# Mutating a minibinder against an acyl-CoA dehydrogenase family protein

The target was an acyl-CoA dehydrogenase family protein from Gammaproteobacteria.

Target sequence: MPDFIQVPALEGIVDRLRIAFAATAEHYDRTASFPFENFDRLSDAGLLALTVPRKFGGAGAGLADAVAVVGGIARGEPSTALVLAMQYA

Starting binder sequence: MSYIELLIHIALFFRSSSSGRELRDKFLRTMDEAERIAADEDADDETLQAKFEELLEIAREVKRKAAQ

Co-folded model of the target and the binder:
Amino acid sequence: MPDFIQVPALEGIVDRLRIAFAATAEHYDRTASFPFENFDRLSDAGLLALTVPRKFGGAGAGLADAVAVVGGIARGEPSTALVLAMQYA
Amino acid sequence: MSYIELLIHIALFFRSSSSGRELRDKFLRTMDEAERIAADEDADDETLQAKFEELLEIAREVKRKAAQ
Repeated sequence: MPDFIQVPALEGIVDRLRIAFAATAEHYDRTASFPFENFDRLSDAGLLALTVPRKFGGAGAGLADAVAVVGGIARGEPSTALVLAMQYA
Repeated sequence: MSYIELLIHIALFFRSSSSGRELRDKFLRTMDEAERIAADEDADDETLQAKFEELLEIAREVKRKAAQ
């Protein structure tokens, strides 16, 4: 059975997104703009469907994985992480 | 409301009000605790579930206030 998303790959993806979101957060604050692309990046990485069962096209991840992802994103940009946590509920 | 619209409202709320900054900081503190529980091999599933529900309640309060 293929395990498309595994914990090590997930950590790498989240770390890259955290860095990207942190790097642009100061720009958004300085220019009074909004982080429109953050959710597109999450979608492209497959993280919006992380907890959706595999039979419905998701990764089937459990609660500990969801917490790790939201926590990692929160260190880059908290508003994105908060919305993502609500998506996982 | 679209994810984009919700994100805009929450980001503004976090930046522009003391209430928003307090709830942001509460969310981040609670998130840190949830991460520690998730990494603890000895913690039971019920403990993590309760902490995640605490996070969601903070998130719902932020959503309510940001939409006002």

All structures and binding changes were predicted computationally, and none was confirmed by measurement.

## 1. I8Y and M31L

In the binder, Ile8 on helix 1 lay against target Phe34 and Phe36, and Met31 on helix 2 against target Val67, Val70 and Gly71. Edited by I8Y and M31L, the binder was predicted to bind more strongly, and this mutant became the parent sequence.

Tyr8 kept both aromatic partners. Leu31 gave up target Val67, which binder Ala34 and Glu35 picked up. The shorter leucine may have let helix 2 settle better, though either mutation could have been responsible.

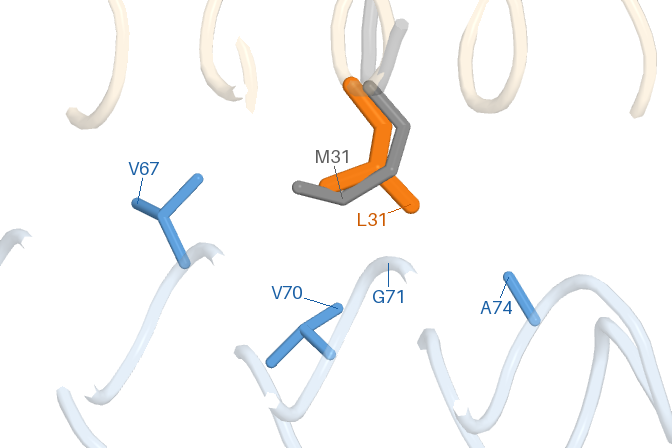
M31L, with the old side chain gray, the new one orange, and target Val67, Val70, Gly71 and Ala74 blue. Here and below, any dashes link polar atoms that lie close in one sampled model; some don't hold up in repeat predictions, and the text doesn't count them.

## 2. L56E and A59L

The binder was altered by L56E and A59L on helix 3, where Leu56 had touched target Ala89, and Ala59 target Leu82 and Met86. Its predicted grip stayed about as it was, so the parent sequence was kept.

Glu56 still reached Ala89, and Leu59 added target Ala85. Position 59 apparently had room for a larger hydrophobic group, without an evident benefit.

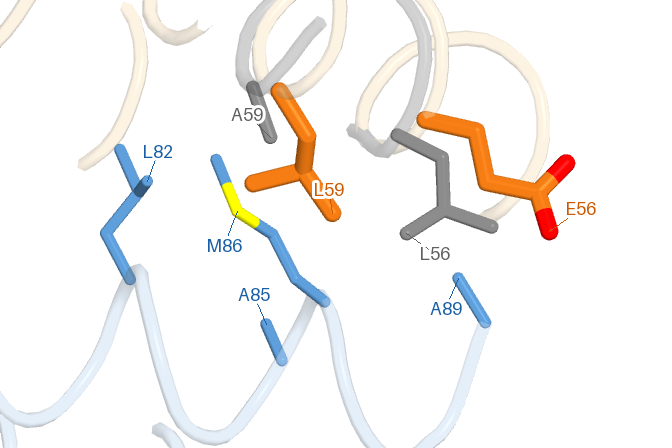
A59L and L56E beside target Leu82, Ala85, Met86 and Ala89.

## 3. Y3R and I10V

On helix 1, Tyr3 rested on target Phe39 and Val83 and hydrogen-bonded to Gln87, while binder Ile10 touched target Ser79. With Y3R and I10V introduced, what we saw was tighter predicted binding, and both were carried forward.

Arg3 kept the packing but lost the hydrogen bond, which was seemingly dispensable. Val10 added target Leu82, a possible but unisolated source of the gain.

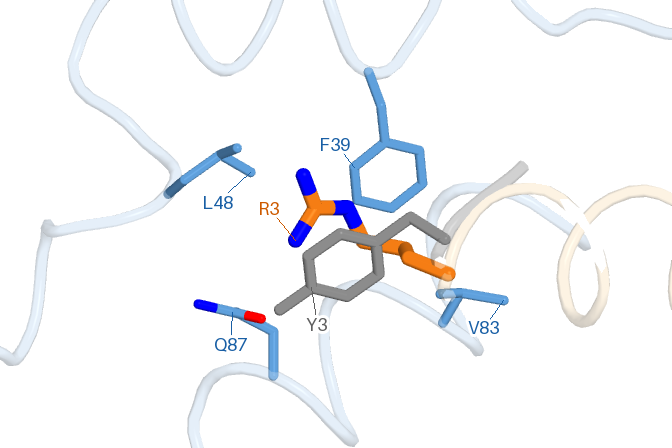
Y3R beside target Phe39, Leu48, Val83 and Gln87.

## 4. S16N and F27W

The binder's loop residue Ser16 had no stable partner on the target, whereas Phe27 on helix 2 met target Ala81 and Leu82. With S16N and F27W, the binder was expected to bind about as strongly, and the parent sequence stood.

Asn16 stayed unengaged. Trp27 extended to target Val70, but binder Phe14 lost target Leu82, perhaps an even trade.

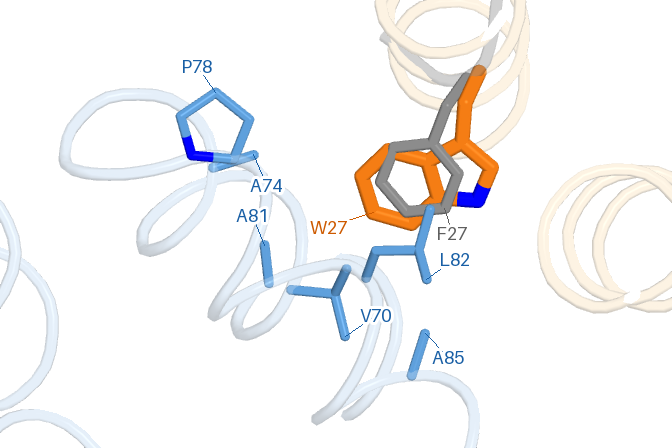
F27W among target Val70, Ala81, Leu82 and their neighbours.

## 5. F27W and E54Q

F27W again replaced the ring lying on target Ala81 and Leu82, now with E54Q at a helix 3 position outside the interface. The modelled grip was essentially unchanged, and neither mutation was adopted here.

Trp27 again gained target Val70 as binder Phe14 lost target Leu82. Two similar results with different companions suggested that tryptophan was roughly neutral in this parent sequence.

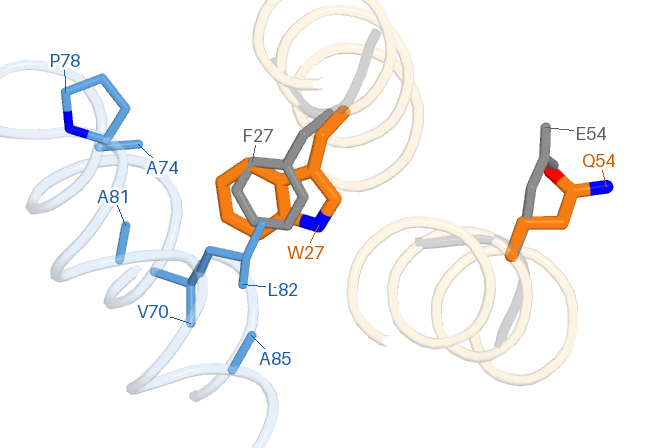
F27W and E54Q, shown with target residues including Val70, Ala81 and Leu82.

## 6. F14R and E35D

Phe14 on helix 1 covered target Pro78, Ser79 and Leu82. Glu35 on helix 2 touched target Val67 and Gly71 and formed a salt bridge with Arg75. Introducing F14R and E35D gave far looser predicted binding, and the mutant was dropped.

Arg14 found no lasting contact, Asp35 only grazed target Val67 and Ala68, and the binder shifted position. Losing a hydrophobic anchor and a charge pair together probably unseated it.

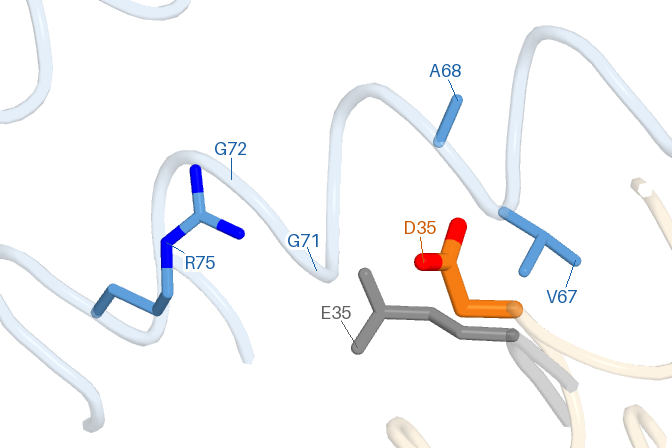
E35D near target Val67, Ala68, Gly71 and Arg75.

## 7. L31Y and A39I

On helix 2, Leu31 sat against target Val70 and Gly71, while binder Ala39 made no persistent contact. Edited by L31Y and A39I, the binder was predicted to bind far less strongly, so the parent sequence remained.

Tyr31 added target Val67, but binder Ala34 and Glu35 lost it. Glycine allows helices to approach closely, and a bulky ring over target Gly71 may have wedged them apart, although Ile39 could also have contributed.

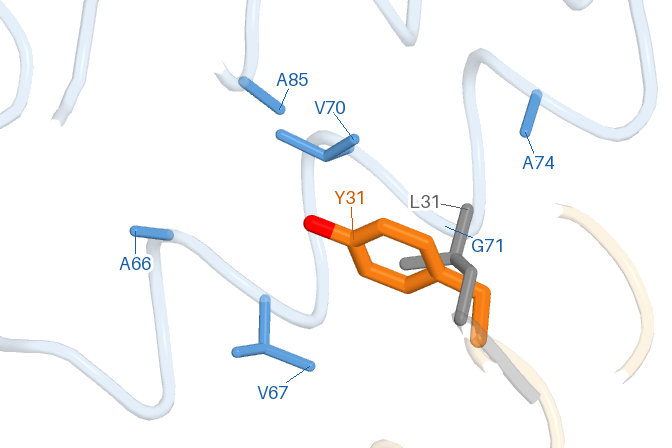
L31Y facing target Val67, Val70, Gly71 and nearby residues.

## 8. Y8V, S17A and F27W

The binder was altered by Y8V, S17A and F27W. Tyr8 had touched target Phe34 and Phe36, loop residue Ser17 nothing consistently, and Phe27 target Ala81 and Leu82. The predicted grip tightened, making this the new parent sequence.

Val8 kept only Phe34, and Trp27 added target Val70. Helix 1 contacts rearranged: Leu7 gained target Phe34 and Val83, Leu12 gained target Ala32, and Arg3 lost its packing. Since F27W had looked neutral before, the gain may have depended on Val8, Ala17 or the combination.

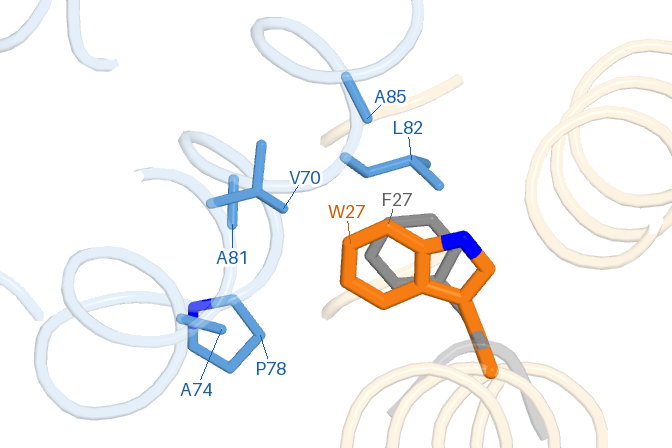
F27W with target Val70, Ala74, Pro78, Ala81, Leu82 and Ala85.

## 9. R15L, L48F and A59P

Arg15 on helix 1 formed a salt bridge with target Asp29 and hydrogen bonds to Ser79 and the backbone of Tyr28 and Ser33. On helix 3, Leu48 touched target Leu63 and Ala64, and Ala59 target Leu82 and Met86. With R15L, L48F and A59P, what we saw was much looser computed binding, and all three were discarded.

Leu15 merely rested on Ser79, Phe48 added target Val67, and Pro59 kept its partners. Erasing the polar network was a likely cause, though proline may also have strained helix 3.

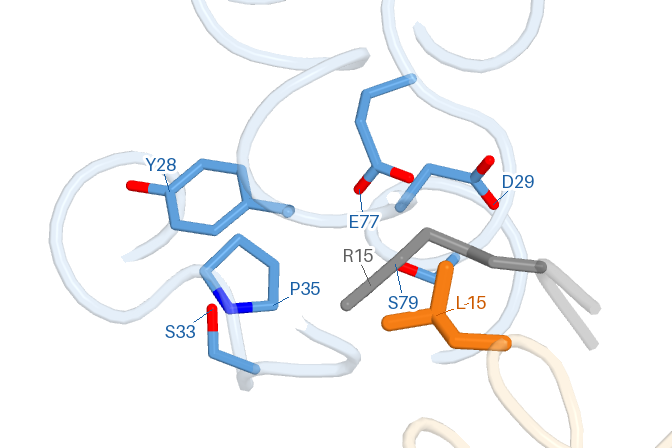
R15L beside target Tyr28, Asp29, Ser33 and Ser79.

## 10. R15Y and L48W

R15Y replaced the arginine paired with target Asp29, and L48W the leucine on target Leu63 and Ala64. So edited, the binder was predicted to bind far less strongly, and the parent sequence was retained.

The mutant could not be placed reliably on the target, leaving its contacts unknown. Tyrosine lacks the charge for that salt bridge, and tryptophan may have been too large.

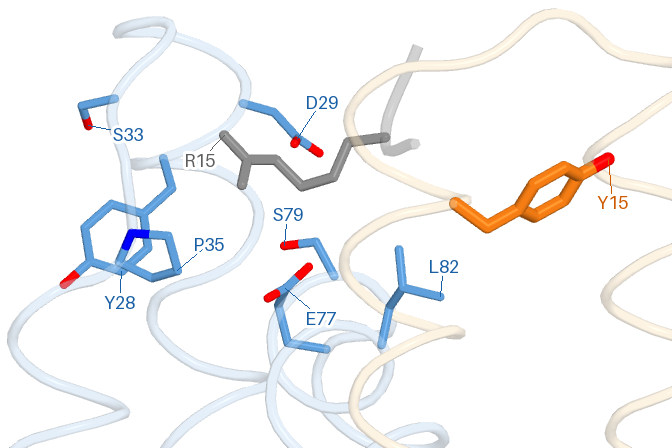
R15Y overlaid on the parent sequence's pose, near target Tyr28, Asp29, Ser33 and Ser79.

## 11. E35W and Q49W

The binder was altered by E35W and Q49W. Glu35 had lain on target Gly71 and paired with Arg75, while Gln49 on helix 3 had touched target Leu63. The predicted grip loosened, and the mutant was set aside.

Trp49 still met Leu63, but Trp35 only brushed target Val67, Ala68 and Arg75. Its extra surface apparently could not replace the salt bridge.

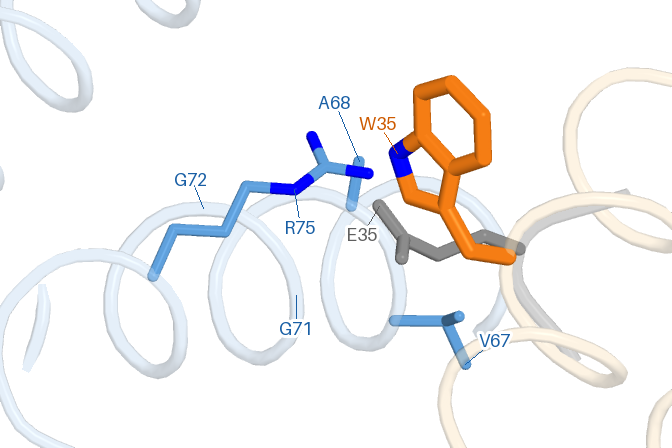
E35W beside target Val67, Ala68, Gly71 and Arg75.

## 12. L12I, F14V and A38V

Binder Leu12 touched target Ala32, Phe14 spanned target Pro78, Ser79 and Leu82, and Ala38 on helix 2 met target Ala64 and Val67. Introducing L12I, F14V and A38V gave looser predicted binding, so none was kept.

Ile12 and Val38 preserved their partners, whereas Val14 reached only Ser79. The missing ring was the most visible explanation, though three β-branched residues could also have destabilized the helices.

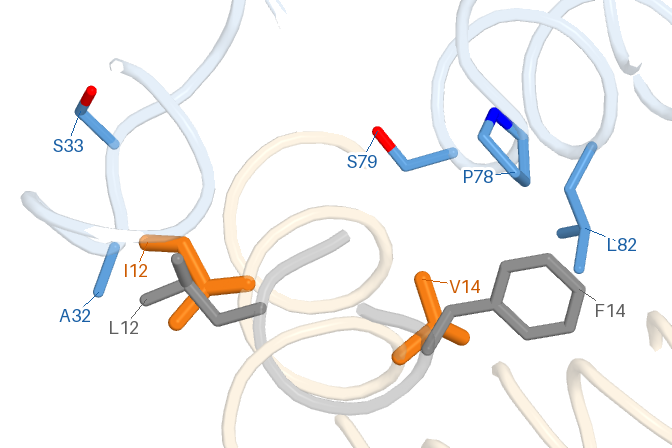
F14V and L12I with target Ala32, Ser33, Pro78, Ser79 and Leu82.

## 13. V8I and E53D

Binder Val8 leaned on target Phe34, and Glu53 on helix 3 had no regular target partner. With V8I and E53D, the binder was expected to bind about as strongly, leaving the parent sequence in place.

Ile8 still met Phe34 and Asp53 remained free, suggesting that position 8 could accommodate an extra carbon.

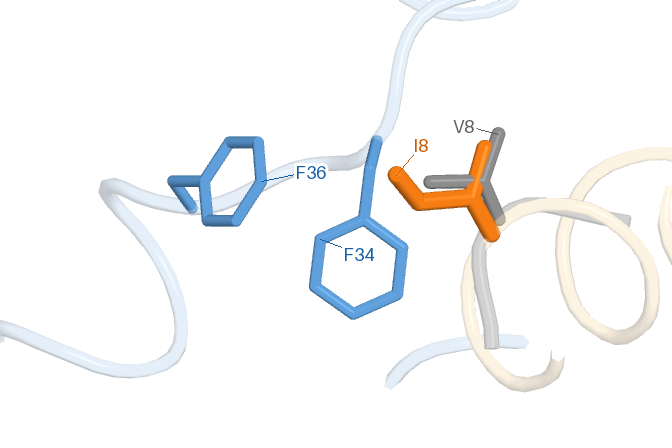
V8I next to target Phe34 and Phe36.

## 14. V8L, F14T and F52Y

The binder was altered by V8L, F14T and F52Y. Val8 had touched target Phe34; Phe14, target Pro78, Ser79 and Leu82; and Phe52 on helix 3, target Leu63, Val67 and Ala89. The modelled grip weakened, and the parent sequence stayed.

Leu8 kept Phe34. Tyr52 traded target Ala89 for Ala85, hydrogen-bonding to its backbone. Thr14 made only a hydrogen bond to target Ser79, which binder Arg15 released. The new polar contacts probably failed to repay the lost aromatic packing.

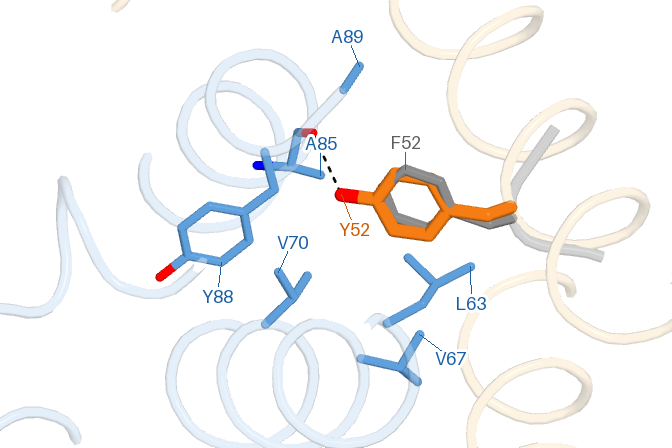
F52Y among target Leu63, Val67, Ala85, Tyr88 and Ala89.

## 15. L12I, W27F and L31M

Binder Leu12 contacted target Ala32, Trp27 covered target Val70, Ala81 and Leu82, and Leu31 met target Val70 and Gly71. With L12I, W27F and L31M, what we saw was far looser predicted binding, and the mutant was rejected.

Ile12 moved to target Phe34, Phe27 lost target Val70, and Met31 regained target Val67. Binder Leu7 and Ala11 both left target Phe34. Two mutations merely restored starting residues, so the large penalty may have reflected interdependent packing of helices 1 and 2.

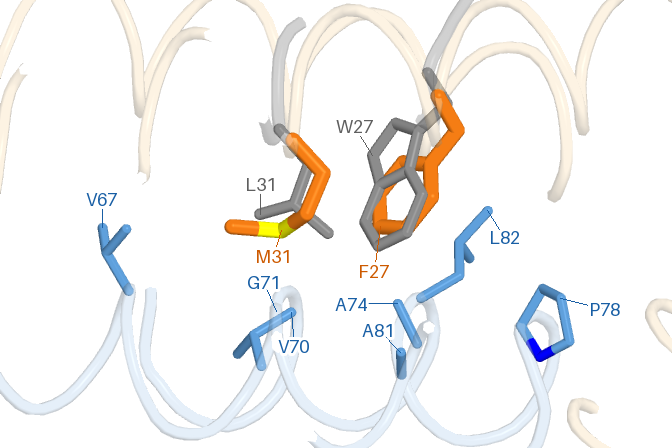
W27F and L31M beside target Val67, Val70, Gly71, Ala81 and Leu82.

## 16. L28M, L31I and E35D

Along helix 2, Leu28 skimmed target Ala74, Leu31 touched target Val70 and Gly71, and Glu35 engaged target Gly71 and Arg75. Edited by L28M, L31I and E35D, the binder was predicted to bind much less strongly, and none was carried forward.

Met28 settled on target Ala74 and Arg75, and Ile31 kept leucine's partners. Asp35 retained the salt bridge but lost Gly71. These contacts did not readily explain so large a drop; side-chain shape may have mattered.

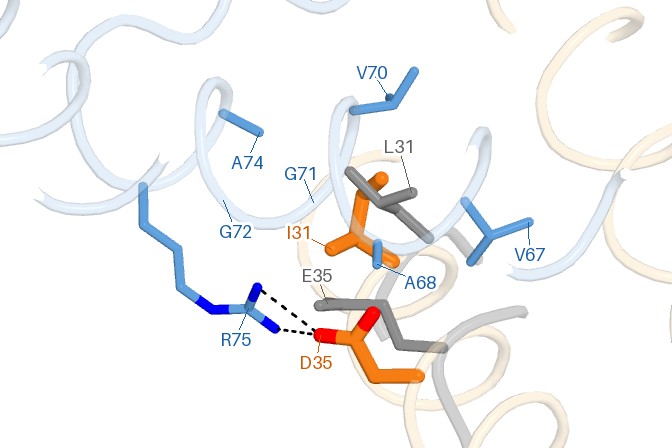
L31I and E35D facing target Val67, Val70, Gly71 and Arg75.

## 17. F52W and K65L

Helix 3 was altered by F52W and K65L. Phe52 had rested on target Leu63, Val67 and Ala89, while binder Lys65 lay outside the interface. The predicted grip held roughly steady, and the parent sequence was kept.

Trp52 exchanged target Ala89 for Ala85 and Tyr88, and Leu65 stayed unengaged. The site seemed to accept either aromatic ring.

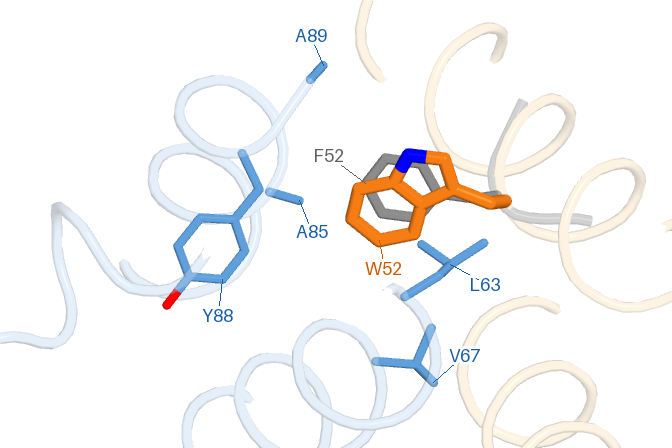
F52W with target Leu63, Val67, Ala85, Tyr88 and Ala89.

## What the predictions favored

Mutant 8 was the best design, predicted to bind far more strongly than the start. It carried Y3R, I8V, I10V, S17A, F27W and M31L.

Final sequence: MSRIELLVHVALFFRSASSGRELRDKWLRTLDEAERIAADEDADDETLQAKFEELLEIAREVKRKAAQ

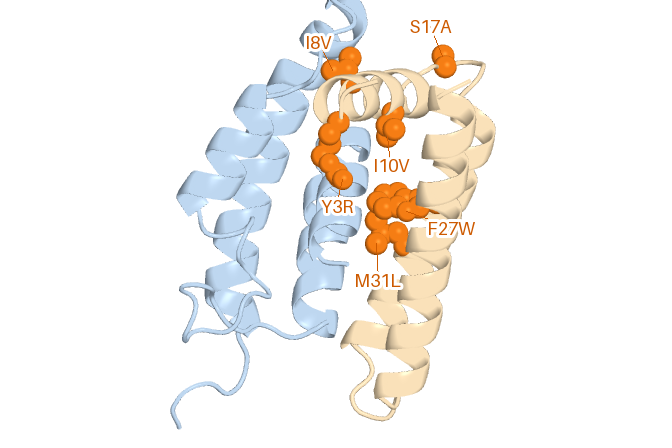
The final complex, with the target pale blue, the binder pale orange and side chains that differ from the start as orange spheres.

Because mutations always came in groups, each positional preference remained an inference. On helix 1, the predictions favored arginine at 15, tied to target Asp29, Ser79 and nearby backbone, and phenylalanine at 14, covering target Pro78 and Leu82. Modest hydrophobic residues suited target Phe34: leucine at 7, valine or isoleucine at 8, and alanine at 11.

On helix 2, they favored leucine at 31 against target Val70 and Gly71, and glutamate at 35, long enough to lie across Gly71 while pairing with Arg75. An aromatic residue at 27 covered target Ala81 and Leu82, with tryptophan appearing in an improved mutant only alongside Val8 and Ala17.

Helix 3 supplied hydrophobic contacts through positions 48, 52 and 59 to target Leu63, Val67, Leu82 and Met86. It tolerated tryptophan at 52 and leucine at 59 without predicted gain.

The predictions argued against removing the ring at 14 or the charge at 15, replacing Leu31 or Glu35 even with close relatives, and, less clearly, putting aromatic bulk at 48 or proline at 59. They favored preserving the fit of these anchors over simply adding contacts.